Interviewer: The target is a DUF3764 domain-containing protein from Rhodospirillales: MSLTAIITFEISNTYEEWEPGFYAAQPTARKAGIYDLAHGYDPENPNKCMVVVQAPSVEALQEFFNKNVEAVAASGHIIESTLISFYNV

The starting antibody Fv, numbered sequentially along each chain, is: VH: EVQLVESGGGLVRPGRSLRLSCTVSGFKLSLIPLSWVRQAPGKGLEWISFIQLHMFGETKEYAASVKGRFTISRDDSKNIAYLQMNSLKTEDTAVYYCTRPHQESFVPEDYYNEAVWGQGTTVTVSS VL: DIQMTQSPSSLSASVGDRVTITCRTSQDINDDHAWYQQKPGKAPKLLIFDASNLHTGVPSRFSGSGSGTVFTLTISSLQPEDFAAYYCQQYHFGILTFGQGTRLEIK

Co-folded model of the target and the binder:
Amino acid sequence: MSLTAIITFEISNTYEEWEPGFYAAQPTARKAGIYDLAHGYDPENPNKCMVVVQAPSVEALQEFFNKNVEAVAASGHIIESTLISFYNV
Amino acid sequence: EVQLVESGGGLVRPGRSLRLSCTVSGFKLSLIPLSWVRQAPGKGLEWISFIQLHMFGETKEYAASVKGRFTISRDDSKNIAYLQMNSLKTEDTAVYYCTRPHQESFVPEDYYNEAVWGQGTTVTVSS
Amino acid sequence: DIQMTQSPSSLSASVGDRVTITCRTSQDINDDHAWYQQKPGKAPKLLIFDASNLHTGVPSRFSGSGSGTVFTLTISSLQPEDFAAYYCQQYHFGILTFGQGTRLEIK
Repeated sequence: MSLTAIITFEISNTYEEWEPGFYAAQPTARKAGIYDLAHGYDPENPNKCMVVVQAPSVEALQEFFNKNVEAVAASGHIIESTLISFYNV
Repeated sequence: EVQLVESGGGLVRPGRSLRLSCTVSGFKLSLIPLSWVRQAPGKGLEWISFIQLHMFGETKEYAASVKGRFTISRDDSKNIAYLQMNSLKTEDTAVYYCTRPHQESFVPEDYYNEAVWGQGTTVTVSS
Repeated sequence: DIQMTQSPSSLSASVGDRVTITCRTSQDINDDHAWYQQKPGKAPKLLIFDASNLHTGVPSRFSGSGSGTVFTLTISSLQPEDFAAYYCQQYHFGILTFGQGTRLEIK
């Protein structure tokens, strides 16, 4: 069973500084079955970002974050600002 | 430097309650999917509880040995996590540790790979 | 429920010996496996993470291997400070599970 997750969050740096860290995370995410479908920022407020991923389960995304949250925070992602919505597809 | 410090242990009679605290310094608790682990005298390590990150609803898990009696919680704004222990039994006698598990890293910095353990707080349940 | 079984549960060895401790899991945990050393009265100390990666500051005589359901810790030449308890641990499923421990004693 697979899901789409829409993840919104704020960054403490710029999108141009954040995005390389997001790409660096993709091999680790793919190992967990998590695939980038889209990512971007609010043009009116560029420190507000969005990521859309496909994941095999809620548990897979939870485990990815449980294992990697410090590295995600180091990319500029403000963890406390994170909102996640799940959708069946 | 990241530190986890447990407090609240002590001597208590069976059937009573204690609350343990895990105070985080040098780091944000909001970045920690936190566990409690205990070790009875002369025994091995036993995982007892886990609490999820806030973004995932702070969902909680418990070992069968403590489910229904213990409650884990977190207050990320104060950098303190808690373990409420009710209906204590003599078999709950142990050193209690809070811990952050090992994490993977996308960057070369070694501190992202560190598992962090407190020094433990001792709970003794006896008549 | 994931089961973690270490073997042997205890062993005696001499300084300079090579020892191997095995940990078996009831489910595939990929490489989400760690080894800890614990001395009496102390918190556990991480030795190996992600099955085979040596934690910073751990002597190179320690090594880990395995994936899936079978994992090994090897100490290539025992030193006096290595006589301790050793625990395997999994972190694949978002909760921690430990093996029952292996007590390594001086012969």

Designer: All structures and binding outcomes here are computed predictions, not measurements.

Interviewer: What does H:Q52S do? This glutamine in CDR-H2 of the heavy chain (H:) hydrogen-bonds to target N66.

Designer: It is predicted to impair binding severely, and no reliable bound arrangement emerges. Serine is probably too short to reach N66. The starting design remains our reference.

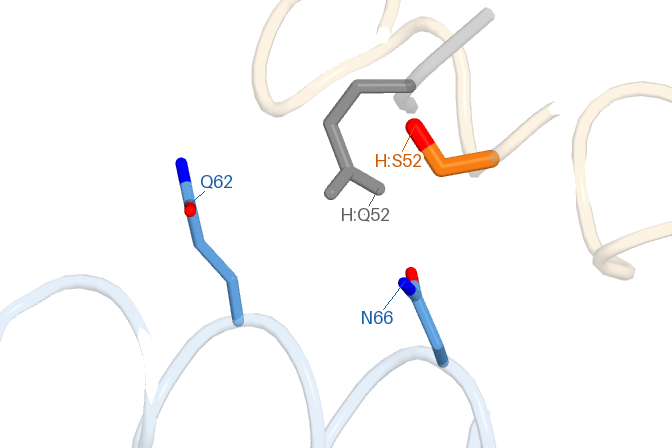
H:Q52S beside target Q62 and N66, with the old side chain gray, the new one orange and target residues blue. Only one of the repeated predictions is pictured each time, with dashes for its possible hydrogen bonds; the discussion ignores those that don't recur across predictions.

Interviewer: And H:Q103N, in CDR-H3, where glutamine lies against target K67 and E70?

Designer: Computed binding drops sharply, leaving the complex uncertain. Asparagine keeps the amide but is one carbon shorter, which suggests that reach matters here.

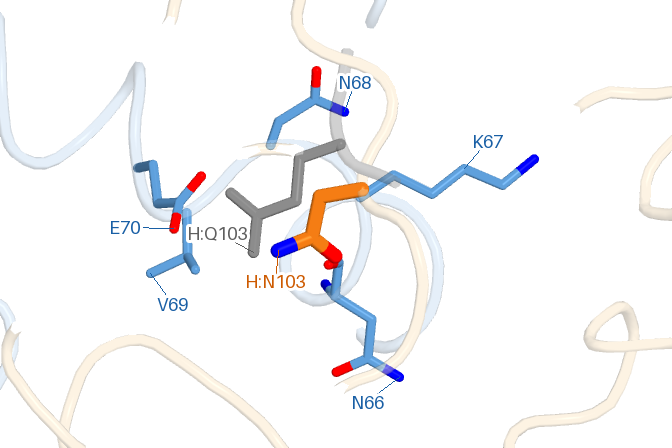
H:Q103N with target residues N66 through E70.

Interviewer: H:L53F changes a CDR-H2 leucine that touches target V69. What happens?

Designer: There is a large predicted loss, with no dependable placement of the antibody. Both side chains are hydrophobic, but the rigid ring may not fit the leucine's space.

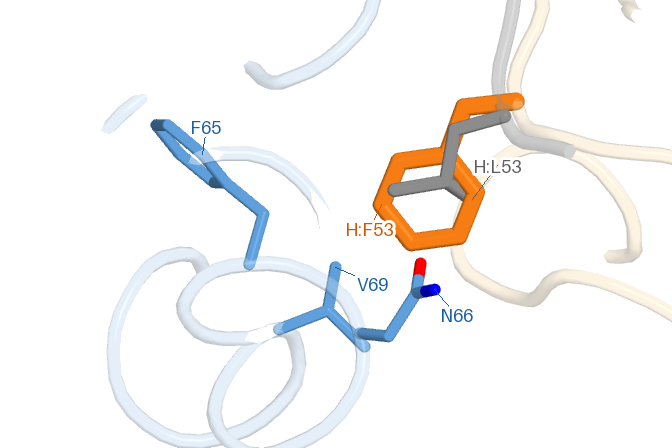
H:L53F with target F65, N66 and V69.

Interviewer: What about H:F50M + H:M55L in that loop? H:F50 grazes target N66, while H:M55 nestles against target F65, I79, T82 and I84.

Designer: The predicted effect is strongly negative, and the new contacts cannot be trusted. Branched leucine may follow that largely hydrophobic surface less well than flexible methionine, though either mutation could be responsible.

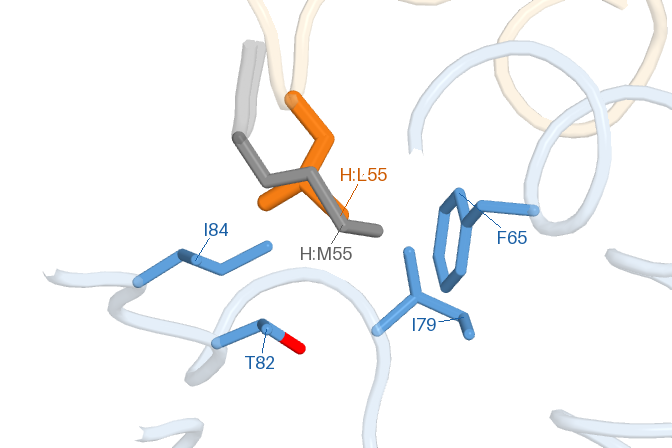
H:M55L with target F65, I79, T82 and I84.

Interviewer: How does H:V107D fare? This CDR-H3 valine has no lasting contact with the target.

Designer: Computed binding goes up, and this mutant becomes the reference. The aspartate has no stable target partner either, but H:L53 now touches target F65, and H:Q103 hydrogen-bonds to the backbone of target N66. The benefit seems indirect: a charged residue may suit this part of the loop and help position its neighbours.

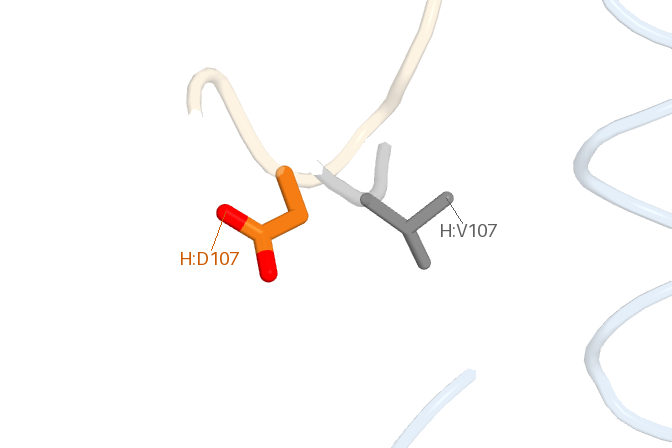
H:V107D, with no target residue near enough to be drawn.

Interviewer: H:E104K reverses a charge in CDR-H3. The glutamate meets target K67 through packing, a salt bridge and a hydrogen bond between backbones. What follows?

Designer: A large predicted loss. Of those contacts, only the backbone bond survives. Placing one lysine beside another probably turns attraction into repulsion.

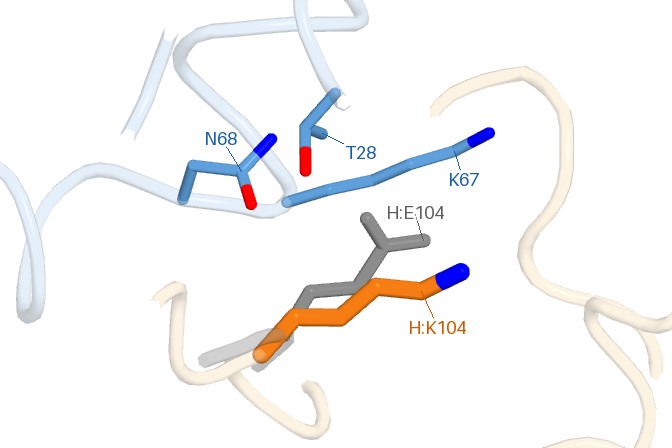
H:E104K with target T28, K67 and N68.

Interviewer: And H:Q52Y + L:D32N? The glutamine bonds to target N66, and the aspartate, in CDR-L1 of the light chain (L:), forms a salt bridge with target K67.

Designer: Computed binding falls steeply, and no convincing complex forms. Tyrosine may be too bulky where serine seemed too short, and asparagine removes the charge that paired with K67. Their effects cannot be separated.

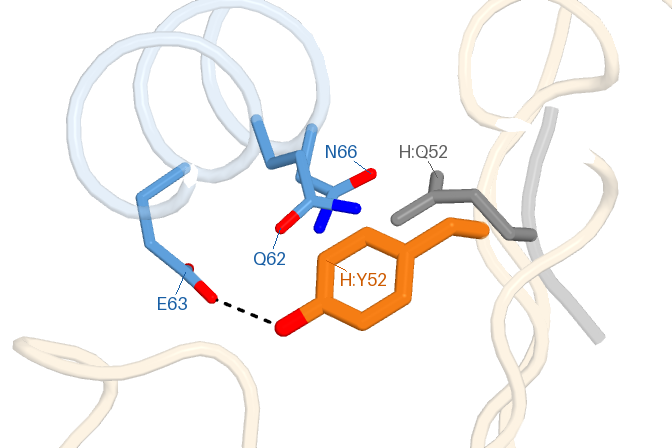
H:Q52Y with target Q62, E63 and N66.

Interviewer: What comes of H:E109G + L:Y91S? The CDR-H3 glutamate has no regular target contact, and the CDR-L3 tyrosine rests on target K67.

Designer: The pair is predicted to improve binding, so both enter the reference. The glycine has no regular contact either, and the serine only brushes target E63. Elsewhere, H:N113 gains packing and a hydrogen bond with target E70, while H:L53 leaves target F65. Added flexibility or space may let CDR-H3 settle differently, but neither mutation can take the credit alone.

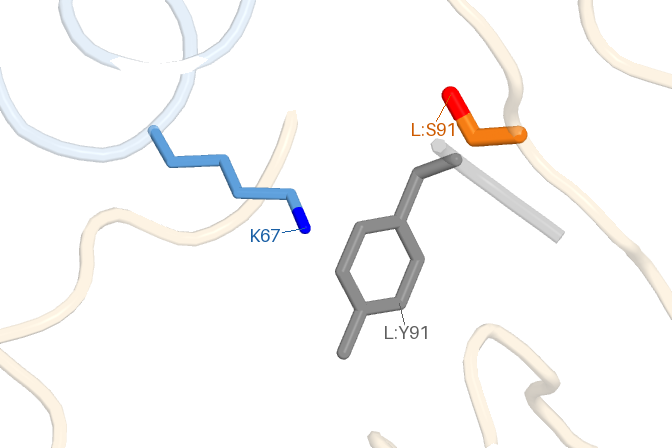
L:Y91S with target K67.

Interviewer: H:L31I swaps isomers in CDR-H1, where leucine contacts target A73 and I79. Does that matter?

Designer: The predicted effect is negative. Isoleucine touches I79 and E80 instead, and H:F27, H:S30 and H:L53 lose their packing against target E70, E80 and V69, respectively. Branching closer to the backbone may shift the loop.

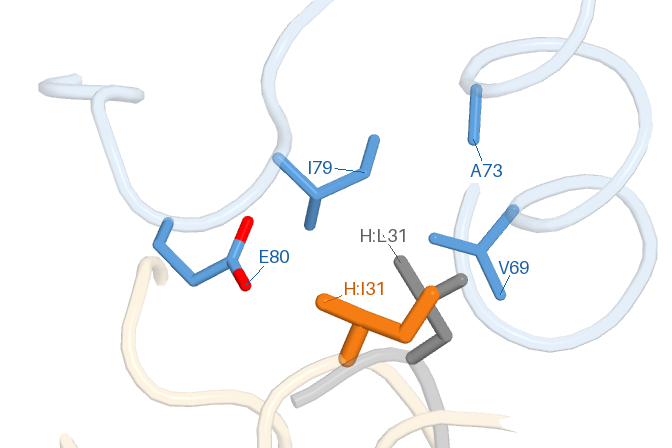
H:L31I with target V69, A73, I79 and E80.

Interviewer: In the same loop, what about H:K28Q? The lysine makes a salt bridge to target E80.

Designer: Computed binding goes down. Glutamine hardly reaches E80, and although H:L53 regains target F65, H:F27 loses target E70 and H:L31 loses target A73. The charge pair probably helps anchor CDR-H1 in a way a neutral amide cannot.

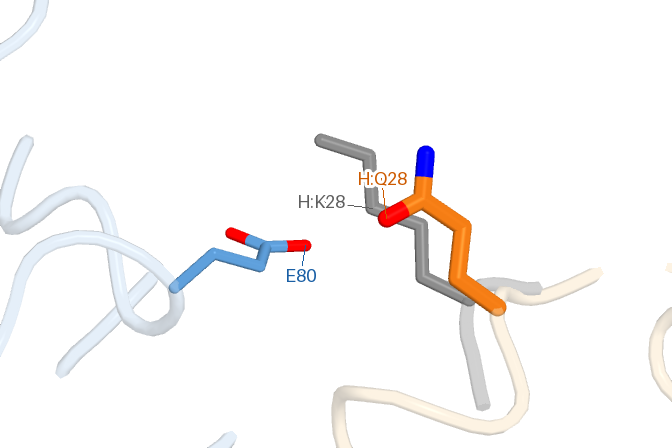
H:K28Q with target E80.

Interviewer: L:S91R replaces the serine that skims target E63. What is the result?

Designer: A predicted gain, and arginine joins the reference. It lies against target K67, as the original tyrosine did, while H:N113 loses packing with target E70 but keeps its hydrogen bond. Arginine and lysine are both positive, so the likely benefit is a long side chain filling space, perhaps aided by nearby acidic residues.

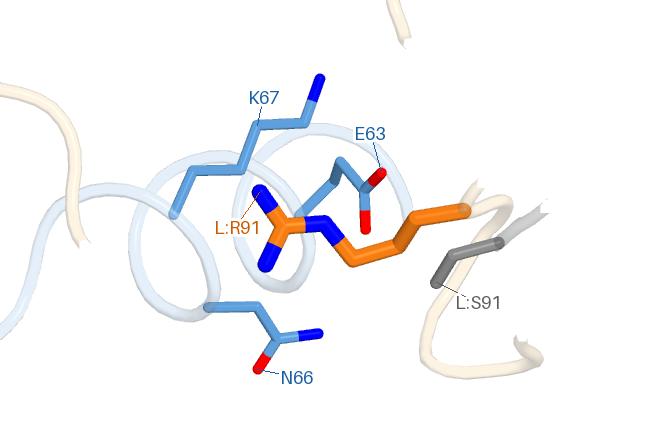
L:S91R with target E63, N66 and K67.

Interviewer: And H:F106I? This CDR-H3 ring sits among target A24, A25, T28, F64, N68 and A71.

Designer: It is predicted to impair binding greatly. Isoleucine keeps the alanines and N68 but loses T28 and F64, and a new hydrogen bond from H:E104 to target N68 does not compensate. This helical surface apparently needs the ring's reach and broad face.

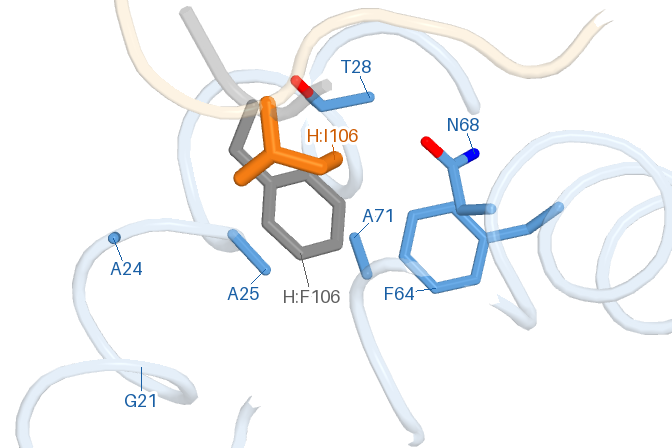
H:F106I with target G21, A24, A25, T28, F64, N68 and A71.

Interviewer: L:H33L + L:L96W changes residues in CDR-L1 and CDR-L3 that have no persistent target contacts. How does it do?

Designer: The predicted effect is negative. Neither new residue engages the target consistently. L:D50 gains a salt bridge with target K67, and H:L53 and H:F106 pick up target F65 and V72. However, H:E104 stops packing against K67, and L:F93 loses its packing and backbone hydrogen bond with target E63. The pair may rearrange neighbouring loops, but these mixed changes do not clearly explain the result.

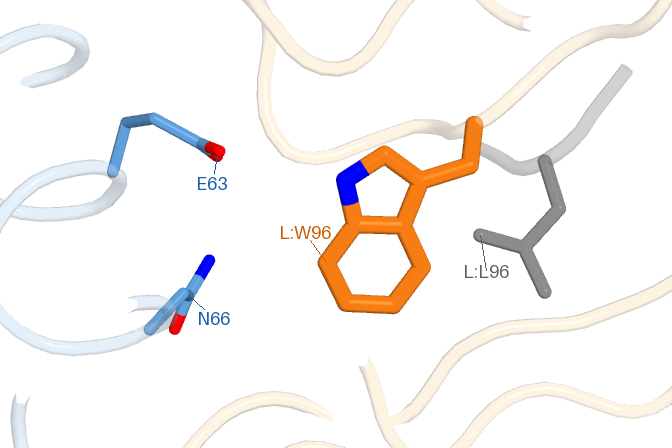
L:L96W with target E63 and N66.

Interviewer: What does H:P33G do in CDR-H1, where proline leans on target N66?

Designer: Computed binding declines. Glycine makes only glancing contact with N66, and H:E104 loses its packing against target K67. There are gains, with H:L31 touching target V69, H:L53 touching target F65 and L:R91 forming a salt bridge to target E63. Proline's packing and rigidity are probably worth more.

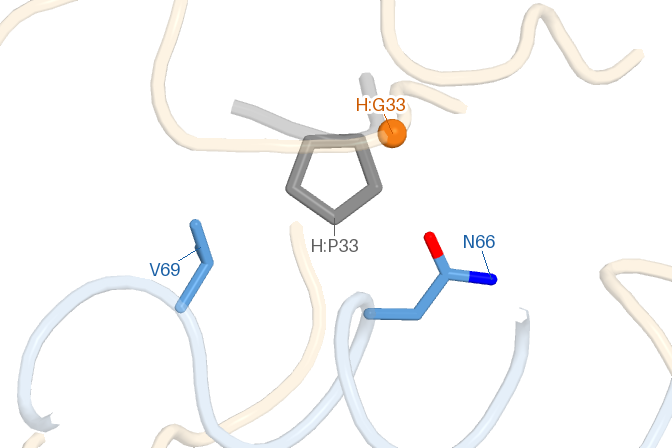
H:P33G with target N66 and V69.

Interviewer: How does H:L31I behave in the current reference, where leucine still meets target A73 and I79?

Designer: This time the predicted loss is large. Isoleucine again trades A73 for E80. Beyond it, H:Q52 loses its bond to target N66, H:M55 its contact with I79, and L:D32 its salt bridge to target K67. A salt bridge from H:E104 to K67 and added packing by H:L53 and H:F106 fail to offset that. The altered shape seems to disturb the wider interface.

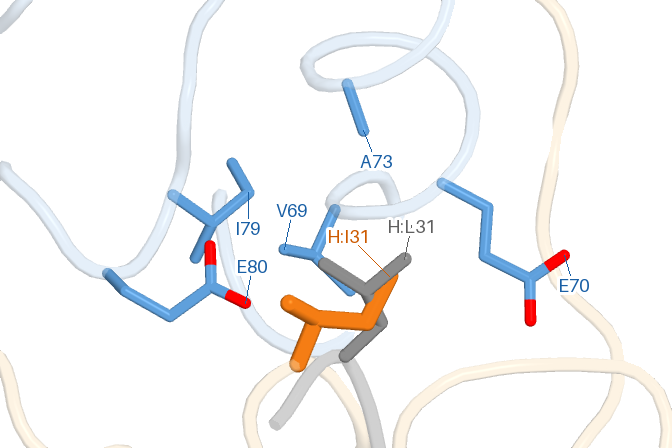
H:L31I with target V69, E70, A73, I79 and E80.

Interviewer: Which design comes out best overall?

Designer: The one carrying H:V107D + H:E109G + L:Y91R, whose predicted binding is far better than the start's: VH: EVQLVESGGGLVRPGRSLRLSCTVSGFKLSLIPLSWVRQAPGKGLEWISFIQLHMFGETKEYAASVKGRFTISRDDSKNIAYLQMNSLKTEDTAVYYCTRPHQESFDPGDYYNEAVWGQGTTVTVSS VL: DIQMTQSPSSLSASVGDRVTITCRTSQDINDDHAWYQQKPGKAPKLLIFDASNLHTGVPSRFSGSGSGTVFTLTISSLQPEDFAAYYCQQRHFGILTFGQGTRLEIK

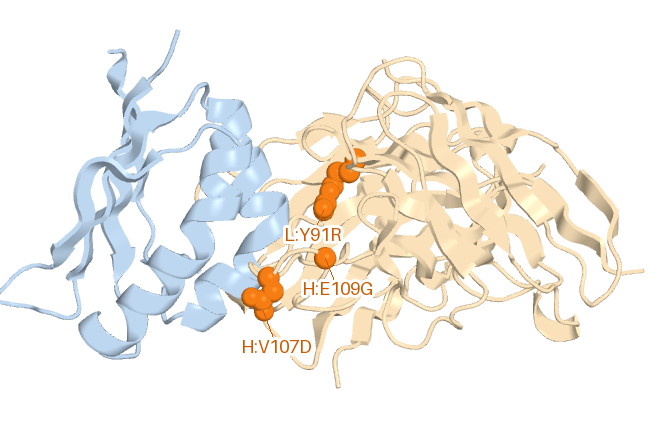
The final complex, with the target pale blue, the binder pale orange and side chains that differ from the start as orange spheres.

Interviewer: So what does this target want from a binder?

Designer: The predictions favor closely fitted hydrophobic side chains: an aromatic ring at H:F106 reaching target T28 and F64, leucine at H:L31 against target A73 and I79, and leucine at H:L53 against target V69. H:M55 and H:F56 cover the patch around target F65 and I84, though neither is tested alone.

Around target N66 and E70, they favor full-length glutamines at H:Q52 and H:Q103, with proline at H:P33. Complementary charges complete the modelled interface: H:K28 with target E80, H:R100 with target E70, and acidic L:D32 and H:E104 beside target K67. At L:91, arginine is preferred to serine, and aspartate at H:107 shows that a residue can improve predicted binding without steadily touching the target.

They argue against shortening those glutamines, neutralizing H:K28, reversing the charge of H:E104, or assuming that hydrophobic side chains of different shape are interchangeable.